The target is the eukaryotic small ribosomal subunit protein uS2c.

Target sequence: MIRAITKGSHDFFKLHDLVKVESLLEARVHFGHKEEMFNGYMRPYIFGKRLGVLILDLDKTASHLRRALDVTAEIAYREGIILFNHQSRQNGHLVEDAAKECGEYASCRRWKSSIFSNSTREFGSITRLPDLVILFSTVGLANKTHEAVIMSSKLLIPTIGICDTNSDPRLVTYPIPGNDDTPESIEHYCKLFKTAVLRGKEKRKEIIDNHGEEFYIRTLDDI

Starting minibinder: MTEKERRKRYVKLYLLWFRKEGGDDKEEEKKFAMEILGITEEQAEKLVNAKTEEELEKILDEI

The two are predicted to dock like this:
């Protein structure tokens, strides 16, 4: 029974059809940075080059996005705390709004090393660390890996991160090759991750309403 | 889908997107198609001058 409900549906949260290459193109997700900014560890994700700008392979972006959306929905299904992160004056409000609309948290101000040690101040009345961090850009100062990725890795908190062509994806638990600057791209990611969170919460309620809480707890071993 | 077929589909979607955005730098699009698909300049010229999705598909099927 549990395996038929969870494993017989390889797309348990029904998120995979939300990710289409056509929609990613419309959101300009395929635009990377100029070739001279390239980080060699992003090489597997490069489709080509146009006018000196690297073009990302959106088939790989879609595959990585689907995986990341499933992870996000699973954390939400398990009642985990999810932190949305984006250090951008132009786009931070998009990320803040998406987090608010799905009942999760955002950190869009300059990252401080004390943010995880002082979680009550950053997350209001909650005194626990996030179970997942979603970074809408993984590059920090001087084109180096964002401190949130490094700190999350040290604390064993899984990270989902948008990795533009100048990013080092190695410390990101679930890297997603994609444009991390264009408002249309950020808005598109926000819509997808908000939907993933909501479907995870909705699926939990559905399972409990239809099969009871004891059954829900048993599903946690299978997903 | 083979890697060749995957790349042809991506180039088709990219070219349709580029035209929708009002792009008109056909020389750069030829270079892009040649690099990605490993095709000749003559074949790339046909692709960038195609007017419809059906025309693009026909040309790509010949490659």
């Amino acid at each position: 029974m549990i395996r038929a409900i969870t494993k017989g549906s390889h797309d348990f949260f029904k998120l995979h059809d939300l990710v289409k290459v056509e929609s990613l193109l419309e959101a300009r997700v395929h635009f990377g940075h100029k070739e001279e900014m390239f980080n060699g560890y992003m090489r597997p994700y490069i489709f080509g080059k146009r006018l000196g700008v690297l073009i990302l392979d959106l088939d790989k972006t879609a595959s990585h996005l689907r995986r990341a959306l499933d992870v996000t929905a699973e954390i939400a299904y398990r009642e985990g705390i999810i932190l949305f992160n984006h250090q951008s004056r132009q786009n931070g409000h998009l990320v803040e709004d998406a987090a608010k609309e799905c009942g999760e948290y955002a950190s869009c101000r300059r990252w401080k090393s004390s943010i995880f040690s002082n979680s009550t101040r950053e997350f209001g009345s909650i005194t626990r660390l996030p179970d997942l961090v979603i970074l809408f850009s993984t590059v920090g100062l001087a084109n180096k890996t964002h401190e949130a990725v490094i700190m999350s890795s040290k604390l064993l908190i899984p990270t989902i991160g948008i990795c533009d062509t100048n990013s080092d994806p190695r410390l990101v638990t679930y890297p997603i090759p994609g444009n991390d600057d264009t408002p249309e791209s950020i808005e598109h990611y926000c819509k997808l991750f908000k939907t993933a969170v909501l479907r995870g919460k909705e699926k939990r309620k559905e399972i409990i309403d239809n099969h009871g809480e004891e059954f829900y707890i048993r599903t946690l071993d299978d997903i | 889908m083979t890697e060749k077929e995957r790349r042809k589909r991506y180039v088709k979607l990219y070219l349709l997107w580029f035209r929708k955005e009002g792009g008109d730098d056909k020389e750069e699009e030829k270079k892009f198609a040649m690099e990605i698909l490993g095709i000749t300049e003559e074949q790339a010229e046909k692709l960038v001058n195609a007017k419809t999705e059906e025309e693009l598909e026909k040309i790509l099927d010949e490659i």

Every structure and binding outcome here is computed, not measured.

## Variant 1: Phe32→Tyr

The starting design is the first reference. Its Phe32, on helix 2, lies against target Phe47, Gly48, Lys49 and Ile55. How does Phe32→Tyr alter the interaction?

Prediction: The modelled interaction is greatly diminished, with no reliable placement of the binder. The added hydroxyl may find neither room nor a partner on this strand surface.

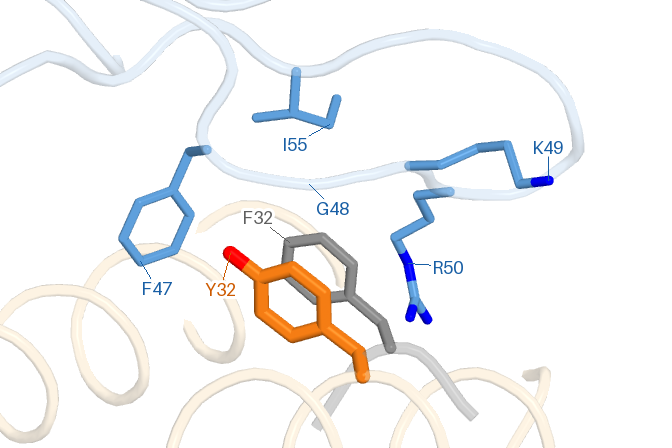
Binder Phe32→Tyr near target Phe47, Lys49 and Ile55, with the old side chain gray, the new one orange and target residues blue. Throughout, dashed lines are the polar contacts of just the one model drawn; the discussion ignores those that don't recur across predictions.

## Variant 2: Arg9→Tyr, Tyr10→His, Phe32→Tyr, Glu35→Asp

On binder helix 1, Arg9 pairs with target Asp59, while Tyr10 touches target Val21, Phe47 and Leu58 and hydrogen-bonds to Leu56's backbone. On helix 2, Phe32 covers the target's strands and Glu35 grazes its Lys49. How do these four changes affect the favourability of binding?

Prediction: Computed favourability drops sharply, and no dependable pose emerges. Phe32→Tyr does this alone, so the other changes cannot be judged.

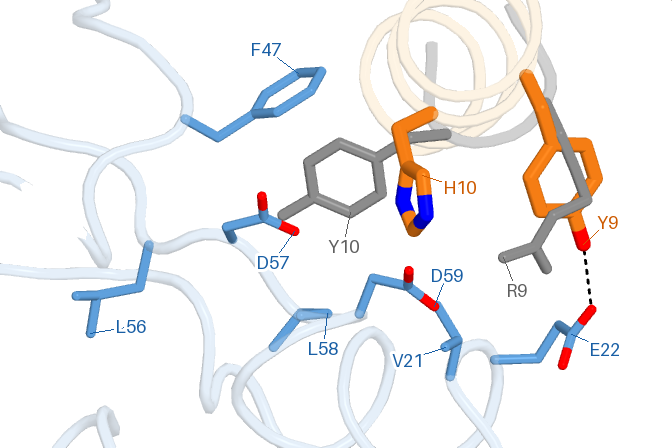
Binder Tyr10→His and Arg9→Tyr near target Val21, Phe47 and Asp59.

## Variant 3: Ile36→Val

Binder Ile36, on helix 2, rests on target Phe47. Would Ile36→Val hurt the binder's grip?

Prediction: No, the predicted grip improves greatly, and this becomes the reference. Valine keeps the contact, while binder Arg7 gains a hydrogen bond to target Phe47's backbone and binder Arg6 approaches the like-charged target Lys60. One less carbon may let the binder settle better around Phe47.

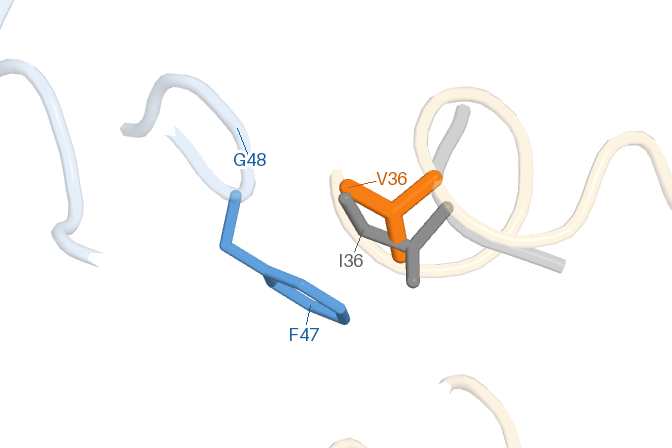
Binder Ile36→Val beside target Phe47 and Gly48.

## Variant 4: Glu28→Leu

Binder Glu28, on helix 2, touches target Arg50 and Leu51 and hydrogen-bonds to Leu51's backbone. Does Glu28→Leu reduce the binder's hold?

Prediction: Yes, the modelled hold is reduced. Leucine touches both residues but loses the hydrogen bond. That loss, and the removal of negative charge near target Arg50, probably explain the decline.

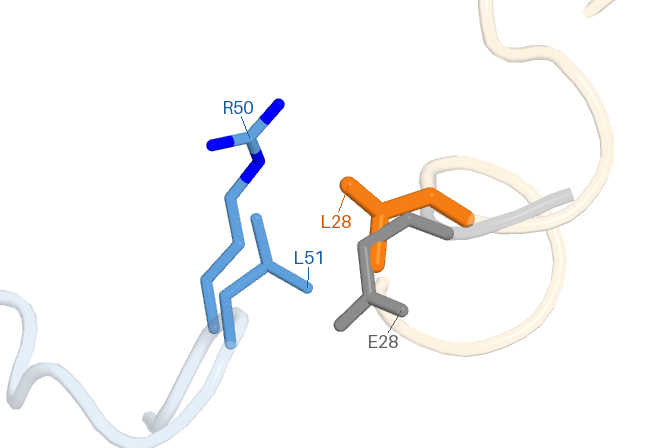
Binder Glu28→Leu beside target Arg50 and Leu51.

## Variant 5: Tyr10→Lys, Glu21→Lys, Phe32→Ile, Glu35→Lys

Binder Tyr10 lies among target Val21, Phe47, Asp57 and Leu58, and binder Glu21 pairs with target Arg28. Binder Phe32 spans the target's strands, with Glu35 at the margin. True or false: this variant binds less well than the reference?

Prediction: True, it is expected to bind far less well, in a shifted pose. Binder Lys10 forms salt bridges with target Asp57 and Asp59 but leaves Val21 and Leu58. Binder Lys21 faces the positive target Arg28, Ile32 loses target Lys49 and Ile55, and Lys35 only brushes target Phe47. Lost packing and charge repulsion plausibly contribute, though no single change can be blamed.

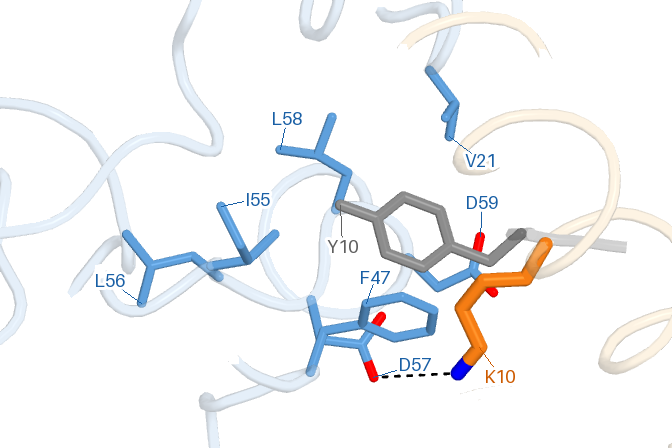
Binder Tyr10→Lys among target Val21, Phe47, Asp57 and Asp59.

## Variant 6: Arg6→Met, Arg7→Ser, Glu29→Gln, Phe32→His

Binder Arg6 pairs with target Asp57 and Asp59, and Arg7 touches and hydrogen-bonds to target Phe47. Binder Glu29 pairs with target Arg50, while Phe32 covers the adjoining strand surface. What happens to complex formation?

Prediction: It is predicted to be strongly disfavoured, with no trustworthy arrangement. Removing three charges and making a nonpolar contact polar may all matter, but their effects cannot be separated.

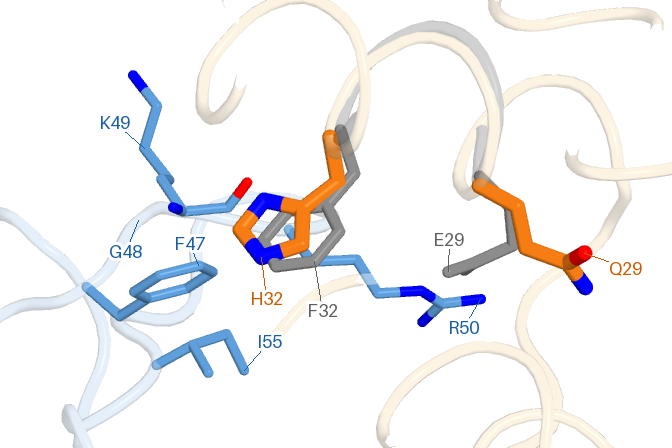
Binder Phe32→His and Glu29→Gln, overlaid on the reference pose near target Phe47, Arg50 and Ile55.

## Variant 7: Trp17→Phe

Binder Trp17, on helix 1, contacts target Leu25, Glu26, His30 and Phe31 and hydrogen-bonds to Leu25's backbone. How does Trp17→Phe alter the interaction?

Prediction: The computed interaction is enhanced, making this the reference. Phenylalanine gives up the hydrogen bond and trades target Glu26 for Arg28. Binder Tyr10 switches its hydrogen bond to target Asp59, while binder Arg9 loses its salt bridge and Arg7 its backbone bond. The smaller ring may fit better where the target's helix meets its loop.

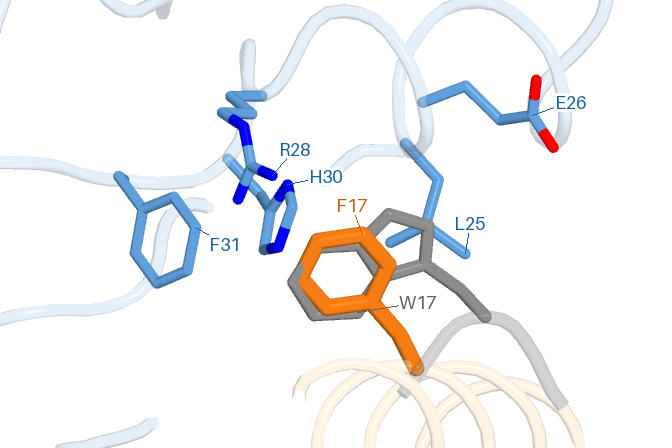
Binder Trp17→Phe among target Leu25, Arg28, His30 and Phe31.

## Variant 8: Tyr14→Leu

Binder Tyr14, on helix 1, touches target Leu25, His30, Phe47, Ile55 and Leu58 and hydrogen-bonds to the backbone of Leu56 and Leu58. How does Tyr14→Leu affect the favourability of binding?

Prediction: Modelled favourability is essentially unaffected, so the reference stays. Leucine retains target His30, Phe47 and Ile55. Binder Tyr10 leaves target Asp59 and takes over both backbone bonds, which probably compensates.

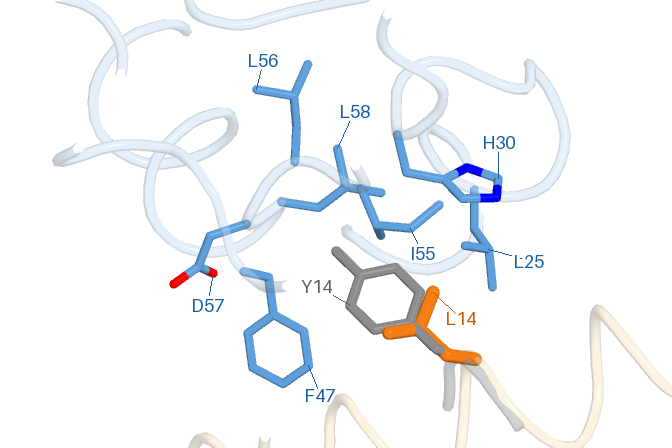
Binder Tyr14→Leu near target His30, Phe47, Ile55 and Leu58.

## Variant 9: Phe18→Arg

Binder Phe18, on helix 1, sits against target Phe31, Arg50 and Ile55. Would Phe18→Arg hurt the grip?

Prediction: Yes, predicted binding weakens severely, and the binder's position becomes uncertain. Arginine probably brings positive charge too close to target Arg50 while sacrificing nonpolar packing.

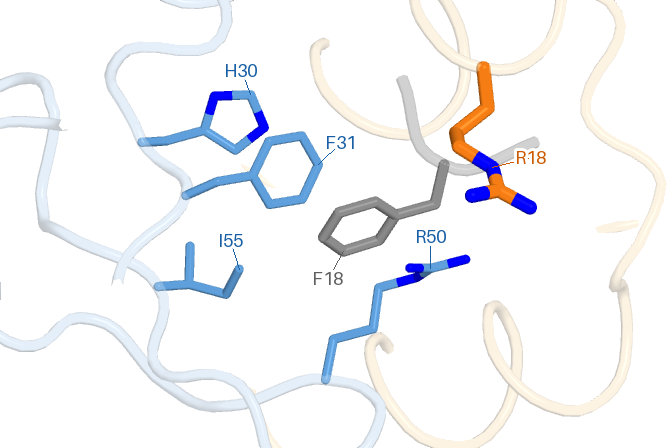
Binder Phe18→Arg near target Phe31, Arg50 and Ile55.

## Variant 10: Val36→Leu

Binder Val36 touches target Phe47. Does Val36→Leu loosen the hold?

Prediction: Yes, the expected hold is much reduced. Leucine also reaches target Gly48, but binder Arg6 loses its packing against target Asp59, and binder Glu28 its backbone bond to target Leu51. Since isoleucine also trails valine, extra bulk here probably disturbs the wider fit.

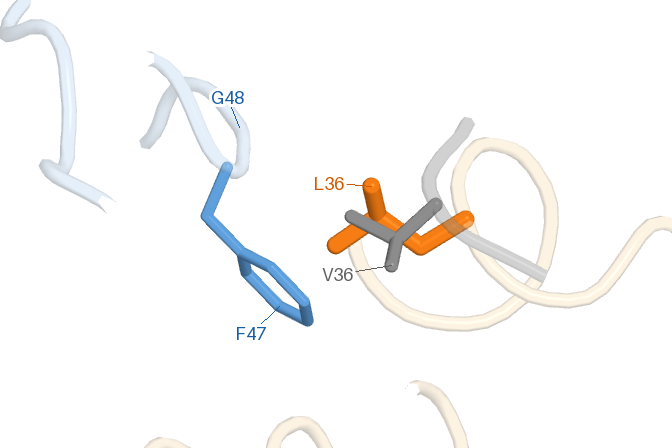
Binder Val36→Leu beside target Phe47 and Gly48.

## Variant 11: Tyr10→Phe

Binder Tyr10 now contacts target Val21, Phe47, Leu58 and Asp59, hydrogen-bonding to the last. True or false: Tyr10→Phe binds less well than the reference?

Prediction: True, computed binding is far weaker. The ring keeps only target Phe47 and Leu58. The hydroxyl appears to anchor it at the polar edge of this nonpolar patch.

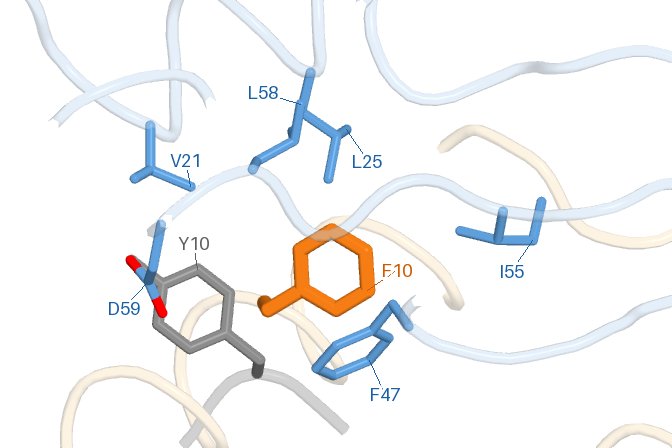
Binder Tyr10→Phe near target Val21, Phe47, Leu58 and Asp59.

## Variant 12: Glu28→Arg

Binder Glu28 touches target Leu51 and hydrogen-bonds to its backbone. What does Glu28→Arg do to complex formation?

Prediction: It is predicted to be heavily disfavoured, without a credible pose. Like leucine, arginine cannot accept a hydrogen bond through its side chain, and repulsion from target Arg50 may explain its greater cost.

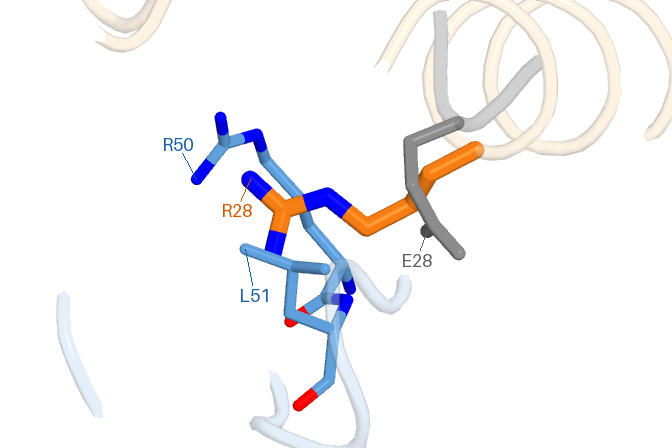
Binder Glu28→Arg, overlaid on the reference pose beside target Arg50 and Leu51.

## Variant 13: Val36→Glu

Binder Val36 makes a nonpolar contact with target Phe47. How does Val36→Glu alter the interaction?

Prediction: The modelled interaction is greatly diminished, and no convincing complex forms. Glutamate is longer and charged, probably a poor match for a tight spot against an aromatic ring.

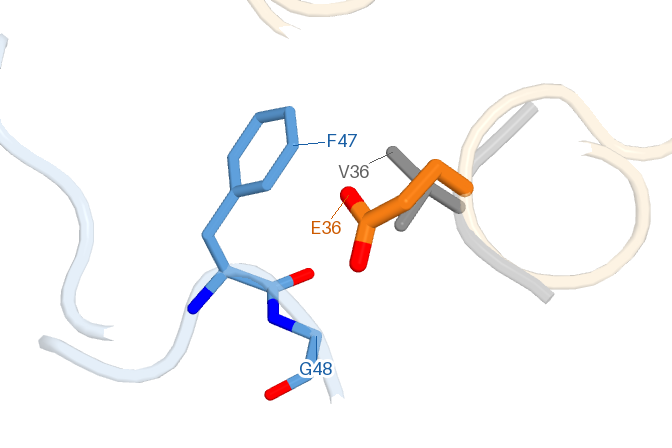
Binder Val36→Glu, overlaid on the reference pose beside target Phe47 and Gly48.

## Variant 14: Tyr14→Leu, Leu15→Phe, Arg19→Ile, Glu29→Asp

Binder Tyr14 lies among target Leu25, His30, Phe47, Ile55 and Leu58, with hydrogen bonds to the target's backbone. Binder Leu15 and Arg19, on helix 1, and Glu29, on helix 2, have no persistent target contacts in the reference. How do these changes affect the favourability of binding?

Prediction: Computed favourability goes up, and this becomes the reference. Binder Leu14 keeps target His30, Phe47 and Ile55, and binder Tyr10 again takes over the backbone bonds. Binder Asp29 forms a salt bridge with target Arg50, while Phe15 and Ile19 make no lasting contact. Tyr14→Leu alone is neutral, so the salt bridge is a plausible contributor, but no variant isolates it.

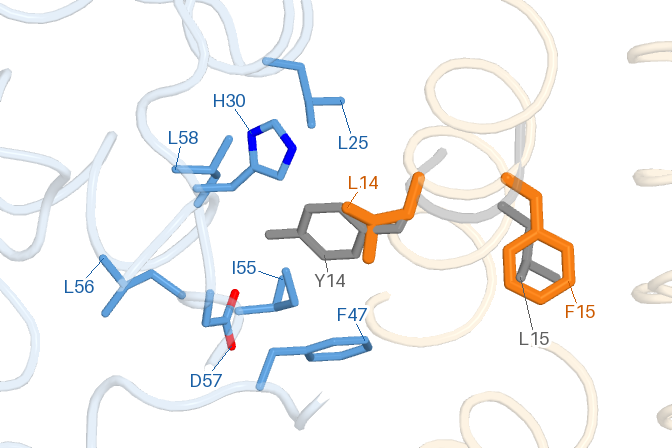
Binder Tyr14→Leu and Leu15→Phe, shown with target His30, Phe47 and Ile55.

## Variant 15: Leu14→Glu

Binder Leu14 nestles against target His30, Phe47 and Ile55. Would Leu14→Glu hurt the grip?

Prediction: Yes, the expected grip is far weaker, with no reliable pose. This site accepts tyrosine or leucine, so burying a charge among its largely nonpolar neighbours is the likely problem.

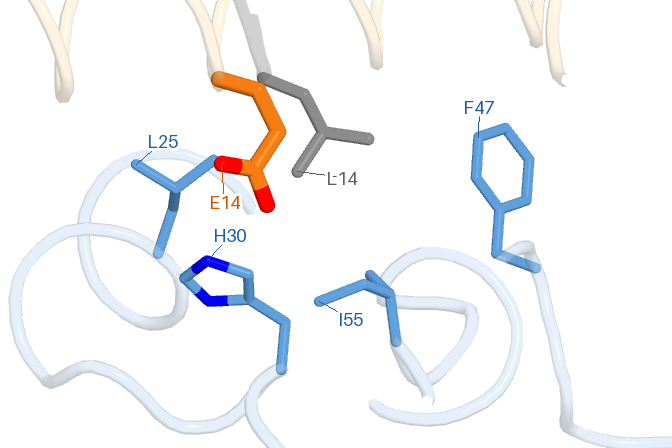
Binder Leu14→Glu near target His30, Phe47 and Ile55.

## The resulting design

Variant 14 is the best overall and is predicted to bind far better than the start. It carries Ile36→Val, Trp17→Phe, Tyr14→Leu, Leu15→Phe, Arg19→Ile and Glu29→Asp.

Final sequence: MTEKERRKRYVKLLFLFFIKEGGDDKEEDKKFAMEVLGITEEQAEKLVNAKTEEELEKILDEI

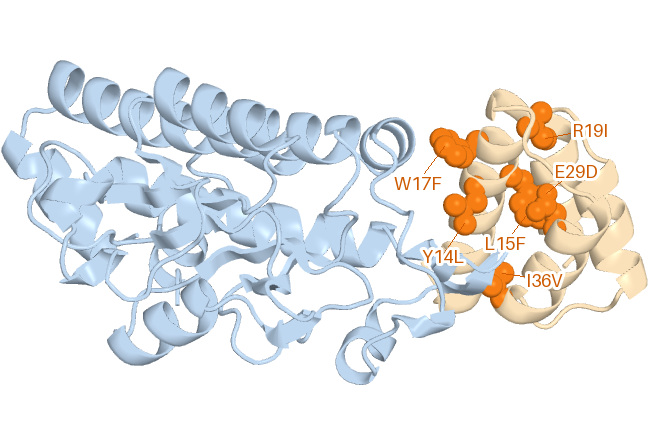
The final complex, with the target pale blue, the binder pale orange and side chains that differ from the start as orange spheres.

## What this target wants

The predictions favour nonpolar packing around target Phe47: phenylalanine at binder position 32, a compact valine at 36, and leucine or tyrosine at 14. Binder position 10 favours tyrosine, which both packs and hydrogen-bonds. Phenylalanine suits binder position 17, against target Leu25, His30 and Phe31, and position 18, against target Arg50.

Around this core, the favoured design matches charges. Binder Arg6 meets target Asp57 and Asp59, binder Glu21 meets target Arg28, and binder Asp29 meets target Arg50, though none of these pairs is tested alone. Binder position 28 favours glutamate, which hydrogen-bonds to target Leu51's backbone.

On the binder, the predictions argue against arginine at 18 or 28, glutamate at 14 or 36, extra bulk at 36, and adding a hydroxyl at 32 or removing the one at 10.